Changing a nanobody against a colicin D immunity protein

The target is a colicin D immunity protein domain-containing protein from the Terrabacteria group: MTKKEQLYYLLNGLNHGEIEINNFTNQFMKIFDLEIDYDELSKKEYAVLGNVSDMAARFSDNSEDLKLPNVYYSEKQIREEVSHALKELT

The binder, our first template, is this nanobody, numbered sequentially: EVQLVESGGRLVRTGGSLRLSCAASGFTIDDLIIGWFRQAPGKEREVVAAIFGDRGIFWHADSVKGRFTISRDNAKNTVYLQMNSLKPEDTAVYYCAARDRRSRSKENRFYWGQGTQVTVSS

Predicted structure:
């Protein structure tokens, strides 16, 4: 699988409840921020997938963290962004 | 003007420990993504560990969790990789690399050091 195909696999897996949130955020950030050649992405793909990675990096399941306005994202918020990203890109 | 220089790679025995250093000059590392990558003979380069500096997040590949620890000293503008319980499979050239994820350009690329050789003997 190409790095781009791996990103879509992760998006679909989270969206269908097949991938656990901590594994998703860990692997998505690895591929998008550390591995993929951005030349493989369209401008739209770069922007949309980049937003997912930015949110993944701020994932928290700690209720005190989530009280801070606009600092962290819950699993629900990340799942909503992933659903949105799939609609935009497919 | 911008440099990343790796050091500390050498020959060690299985079970040994080694600390790699990556000194940065010409820029500050505080808010950058900085990672350690490795390339073994006949294999593709792979990420081993990273610091997402702008987010304060540490990342380690599953193959090295519990054995390797990435860290940094911002006063010295240096990133480290502490490598414990070394195995022959860890033999590779280790590279330090940095990028500024705050840049929103898809031309945003890693800047790479020259590498340091780590060899783990049986």
């Amino acid at each position: 699988m190409t790095k781009k195909e791996q990103l879509y696999y992760l998006l679909n897996g989270l969206n269908h409840g097949e991938i656990e949130i901590n594994n998703f955020t860990n692997q998505f950030m690895k591929i998008f921020d550390l591995e993929i050649d951005y030349d493989e992405l369209s401008k739209k793909e770069y922007a949309v997938l980049g937003n997912v990675s930015d949110m993944a990096a701020r994932f928290s399941d700690n209720s005190e963290d989530l009280k801070l306005p606009n600092v962290y994202y819950s699993e629900k918020q990340i799942r909503e962004e992933v659903s949105h990203a799939l609609k935009e890109l497919t | 003007e911008v440099q990343l220089v790796e050091s500390g790679g050498r020959l060690v025995r299985t079970g040994g420990s080694l600390r790699l250093s990556c000194a940065a000059s010409g820029f500050t590392i505080d808010d950058l993504i900085i990672g350690w990558f490795r390339q073994a003979p006949g294999k593709e380069r792979e990420v081993v560990a990273a610091i997402f500096g702008d987010r304060g997040i540490f990342w380690h590949a599953d193959s090295v969790k519990g054995r390797f620890t990435i860290s940094r000293d911002n006063a010295k503008n240096t990133v480290y990789l502490q490598m414990n319980s070394l195995k022959p499979e860890d033999t590779a050239v280790y590279y330090c690399a940095a990028r500024d994820r705050r840049s929103r350009s898809k031309e945003n690329r890693f800047y790479w050091g020259q590498g340091t050789q780590v060899t783990v003997s049986s």

Every structure and effect here comes from comparing computed models, not from measurement.

What happens with R55G and K106P? In the binder's CDR2 loop, Arg55 forms a salt bridge with target Asp33 and touches Ala57, while Lys106 in CDR3 grazes target Asp39.

Prediction: Binding is about unchanged, and the template stays. Neither new residue keeps a steady contact, but binder Ile57 reaches target Arg58 and binder Arg109 pairs with target Asp37, perhaps compensating.

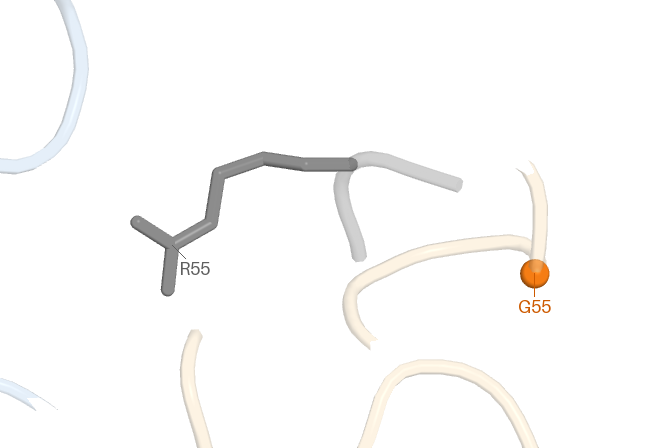
R55G, with the old binder overlaid on the new pose: old side chain gray, new orange, and no target residues (elsewhere blue) near enough to draw. These views use one predicted model apiece and draw its polar contacts as dashes; the discussion ignores those that don't recur across predictions.

What about I33E in CDR1 and R109N in CDR3? Ile33 rests against target Asp33, and Arg109 pairs with target Asp39.

Prediction: This step diminishes binding. Glu33 puts negative charge beside target Asp33, and Asn109 only brushes target Asp37 and Asp39. Repulsion and the lost salt bridge may both contribute.

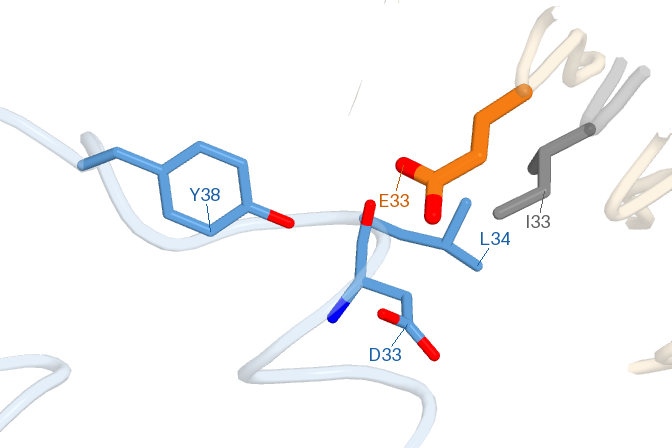
I33E beside target Asp33, Leu34 and Tyr38.

In CDR2, Trp59 hydrogen-bonds to target Asn26 and lies against Lys30 and Leu34; in CDR3, Arg104 grazes target Tyr46. What do W59E and R104F do?

Prediction: Binding is greatly diminished, and no reliable complex emerges. Glutamate probably cannot replace tryptophan's broad nonpolar face, though neither change is tested alone.

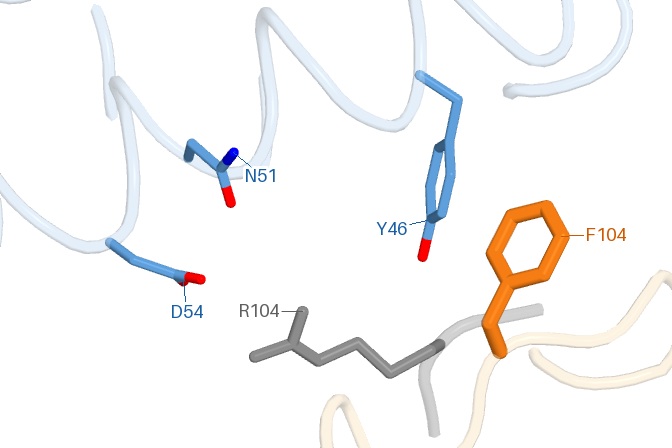
R104F overlaid on the template's pose, with target Tyr46, Asn51 and Asp54.

What if R55G, removing the bridge to target Asp33, comes with R99H? In CDR3, Arg99 leans on target Tyr38 and hydrogen-bonds to it.

Prediction: The pair sharply diminishes binding, leaving the binder's placement uncertain. Since R55G was tolerated earlier, suspicion falls on histidine, which is shorter than arginine and mostly uncharged.

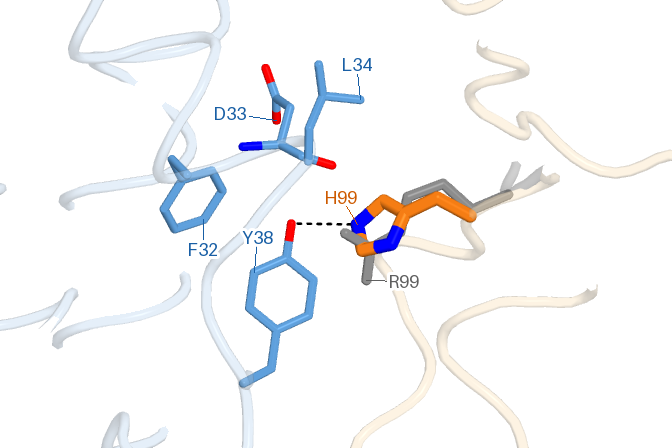
R99H with target Phe32, Asp33, Leu34 and Tyr38.

How do F52S and R55Y fare? Phe52 in CDR2 covers target Met29, Asp33 and Leu34, near binder Arg55's salt bridge.

Prediction: They diminish binding. Ser52 has no lasting contact, Tyr55 touches only target Ala57, and neighbouring contacts rearrange. Binder Phe58 takes over target Met29 and Leu34, apparently without making up the loss.

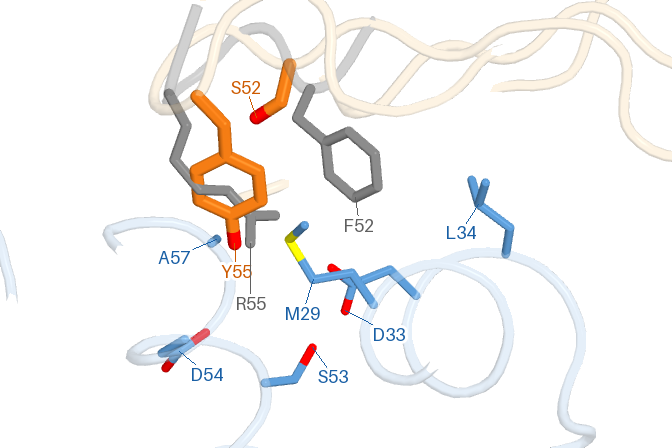
R55Y and F52S with target Met29, Asp33, Leu34 and Ala57.

And R55Y with R101M? Both arginines pair with target Asp33. Arg101, in CDR3, also bridges to target Asp54, touches Phe32 and hydrogen-bonds to the Gly50 backbone.

Prediction: Binding is diminished. Tyr55 hydrogen-bonds to target Arg58, but Met101 finds no steady partner. Binder Arg99 and Arg104 pick up the two aspartates, suggesting that this patch favors positive charge.

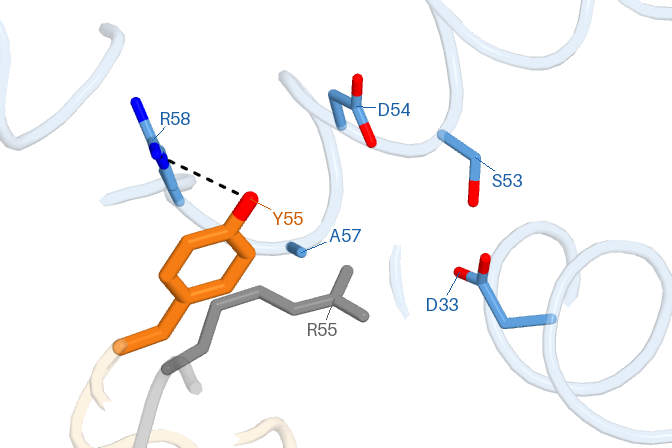
R55Y with target Asp33, Ala57 and Arg58.

In CDR3, Ser103 skims target Tyr46 and Phe110 sits on target Leu34. What follows from S103N and F110R?

Prediction: The changes diminish binding. Asn103 stays marginal, while Arg110 still touches target Leu34 and hydrogen-bonds to the surrounding backbone. Binder Arg101 leaves target Phe32. The new bonds may not repay the cost of burying a charge where a ring was.

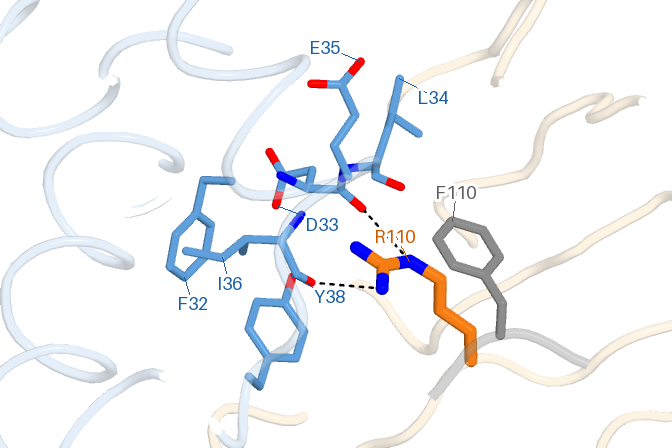
F110R with target Asp33, Leu34 and Ile36.

What should we expect from A50K and R101L? Ala50 in CDR2 touches target Leu34, and Arg101 spans target Asp33 and Asp54.

Prediction: Binding diminishes steeply, with no dependable arrangement of the partners. Lysine may crowd a nonpolar spot, and leucine cannot form salt bridges.

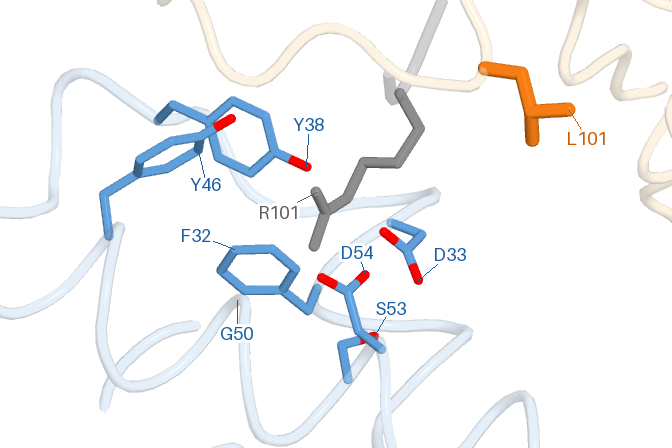
R101L overlaid on the template's pose, with target Phe32, Asp33 and Asp54.

How about R55D and R104Y? These replace the arginine bridging to target Asp33 and the one grazing target Tyr46.

Prediction: This step boosts binding and becomes the template. Asp55 forms a salt bridge with target Arg58. Tyr104 lies against target Ser42, Lys43 and Tyr46 and hydrogen-bonds to the Leu41 backbone. The new charge pair, the ring with its anchoring hydroxyl, or both could explain the gain.

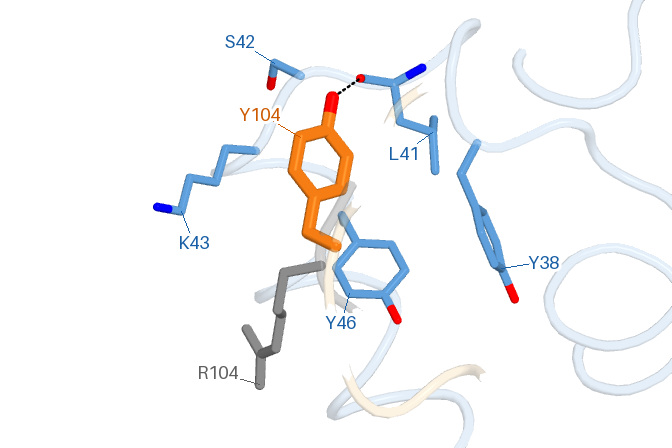
R104Y, with the old binder overlaid on the new pose, near target Leu41, Ser42, Lys43 and Tyr46.

What do F52V and R101Y do? Phe52 covers target Met29, Asp33 and Leu34, while Arg101 holds target Asp33 and Asp54.

Prediction: Together they diminish binding. Val52 loses target Met29, and Tyr101 offers only a hydrogen bond to target Asp54. Shorter reach and lost charge are plausible causes.

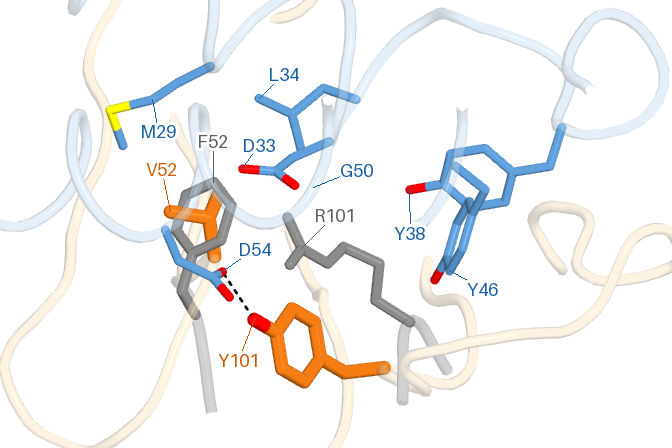
R101Y and F52V with target Met29, Asp33, Leu34 and Asp54.

In CDR2, Ile57 rests on target Ala57 and Arg58; binder Ser103 skims target Tyr46. Where do I57S and S103T lead?

Prediction: Binding is greatly diminished. Ser57 scarcely reaches target Ala57, and Thr103 remains peripheral. Serine may be too small here, but the contacts do not explain so large a drop.

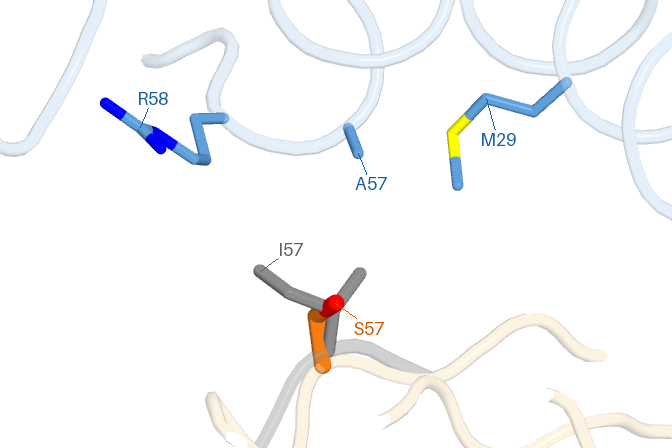
I57S with target Met29, Ala57 and Arg58.

What of F52D and Y104I? They replace the ring over target Met29 and Leu34 and the ring bonded to target Leu41.

Prediction: They strongly diminish binding, and the binder cannot be placed reliably. Asp52 would bring like charge toward target Asp33, while Ile104 lacks tyrosine's hydroxyl; either could matter.

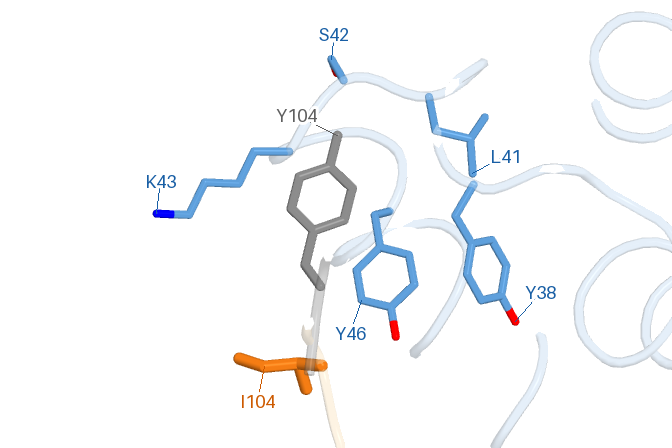
Y104I with target Leu41, Ser42, Lys43 and Tyr46.

Binder Ile33 touches target Asp33. In this template, binder Arg99 hydrogen-bonds to target Tyr38 and the backbone of Asp33 and Ile36. What happens with I33N and R99H?

Prediction: Binding diminishes severely, with no trustworthy structure to inspect. This second large loss involving R99H suggests that arginine's reach and hydrogen-bond donors matter, although I33N may contribute.

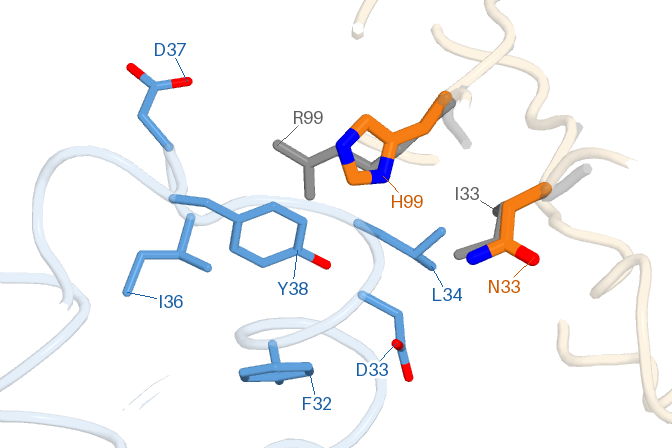
R99H and I33N overlaid on the template's pose, with target Asp33, Ile36 and Tyr38.

How do F52L and K106P compare with the template? Phe52 covers target Met29, Asp33 and Leu34, and Lys106 now rests on target Asp39.

Prediction: Binding holds roughly level, so neither change is kept. Leu52 retains target Met29 and Leu34, and Pro106 makes a backbone hydrogen bond with target Asp39. A sizeable nonpolar side chain seems sufficient at position 52, even without a ring.

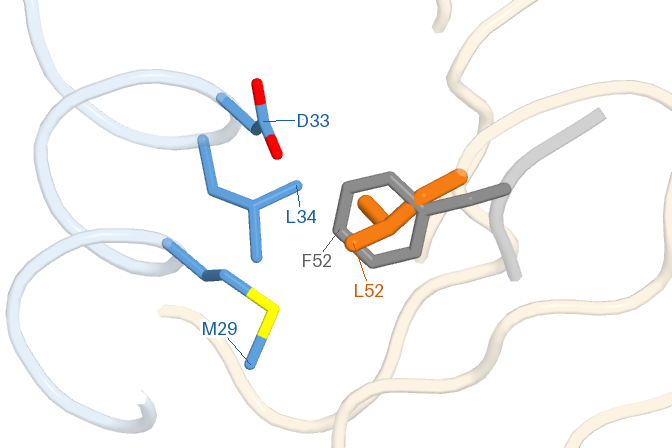
F52L with target Met29, Asp33 and Leu34.

What about R101F and N108E in CDR3? Arg101 pairs with target Asp33 and Asp54, and Asn108 touches target Tyr38.

Prediction: This combination diminishes binding. Neither newcomer holds a contact, and several nearby contacts lapse. Binder Arg102 takes over both aspartates, perhaps at the price of distorting the loop.

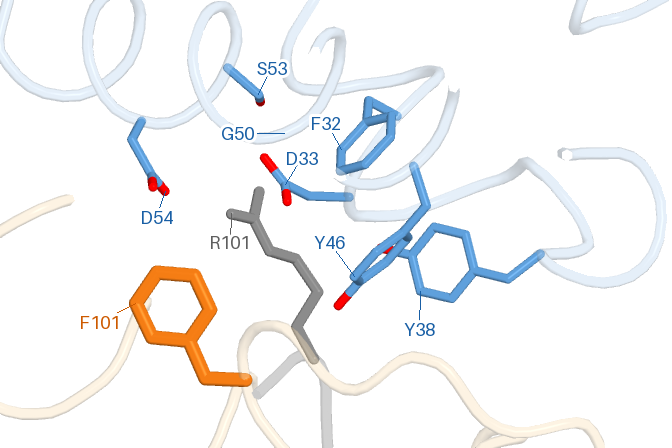
R101F with target Asp33, Tyr38 and Asp54.

Binder Ile57 lies against target Ala57 and Arg58, and binder Lys106 against target Asp39. What comes of I57T and K106P?

Prediction: Binding is boosted, and both changes enter the template. The contacts survive, Thr57 adds a hydrogen bond to target Arg58, and binder Ile33 and Arg99 reach target Leu34 and Phe32, respectively. Threonine's methyl group may preserve packing that serine lost. Proline may stiffen CDR3, though earlier steps containing it brought no gain.

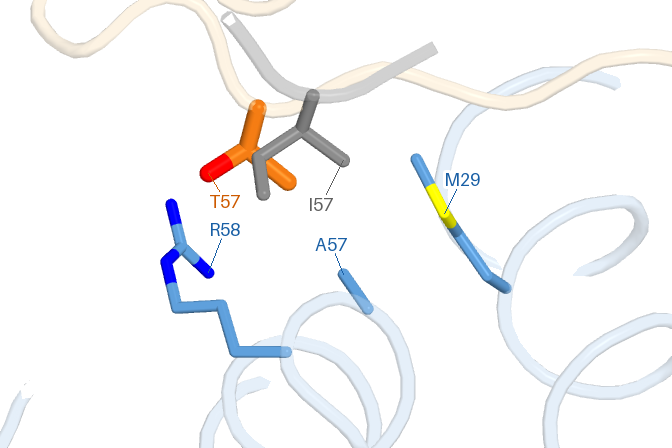
I57T with target Met29, Ala57 and Arg58.

What do F52A and R101Y do? Phe52 now touches target Met29 and Asp33, and Arg101 still bridges target Asp33 and Asp54.

Prediction: They greatly diminish binding, and no convincing complex forms. The loss exceeds that with F52V and R101Y, possibly because alanine covers even less surface, though the templates differ.

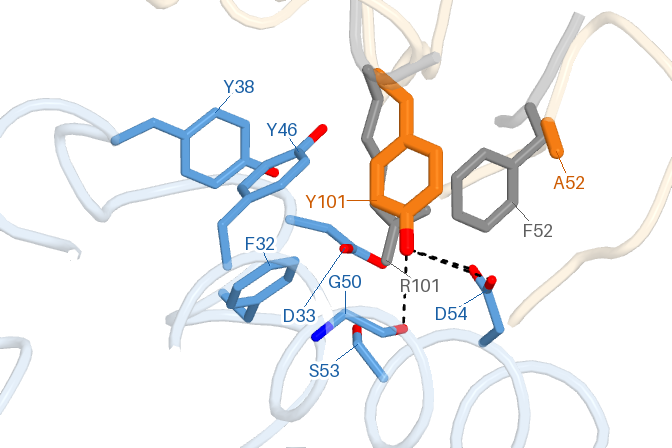
R101Y and F52A with target Phe32, Asp33 and Asp54.

The best design carries R55D, I57T, R104Y and K106P, which together are predicted to boost binding greatly over the start, with a confidently modelled interface: EVQLVESGGRLVRTGGSLRLSCAASGFTIDDLIIGWFRQAPGKEREVVAAIFGDDGTFWHADSVKGRFTISRDNAKNTVYLQMNSLKPEDTAVYYCAARDRRSYSPENRFYWGQGTQVTVSS

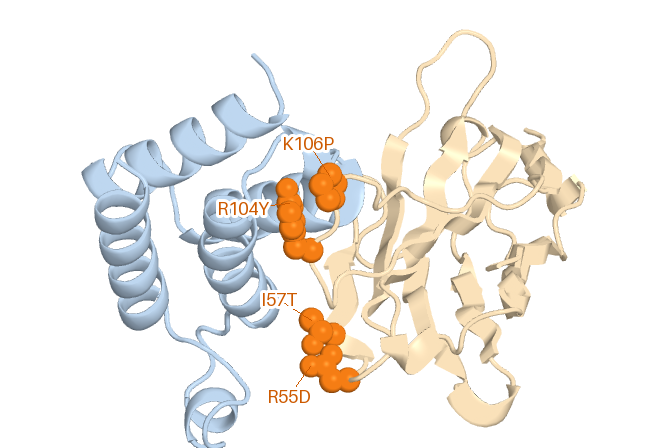
The final complex, with the target pale blue, the binder pale orange and the changed side chains as orange spheres.

So what does this target want? The predictions favor arginine at binder position 101, between target Asp33 and Asp54, and at 99, against target Tyr38 and nearby backbone. Around target Met29 and Leu34, they favor nonpolar cover from the binder: phenylalanine or leucine at 52, with Ile33, Ala50, Trp59 and Phe110. Further out, they favor binder Asp55 and Thr57 facing target Arg58, binder Tyr104 beside target Leu41 and Tyr46, and binder Pro106 and Arg109 at target Asp39.

Because changes came in pairs, each preference is an inference. With that caution, the predictions argue against acids at binder positions 33, 52 or 59, very small side chains at 52 or 57, positive charges at 50 or 110, and giving up arginine at 99 or 101.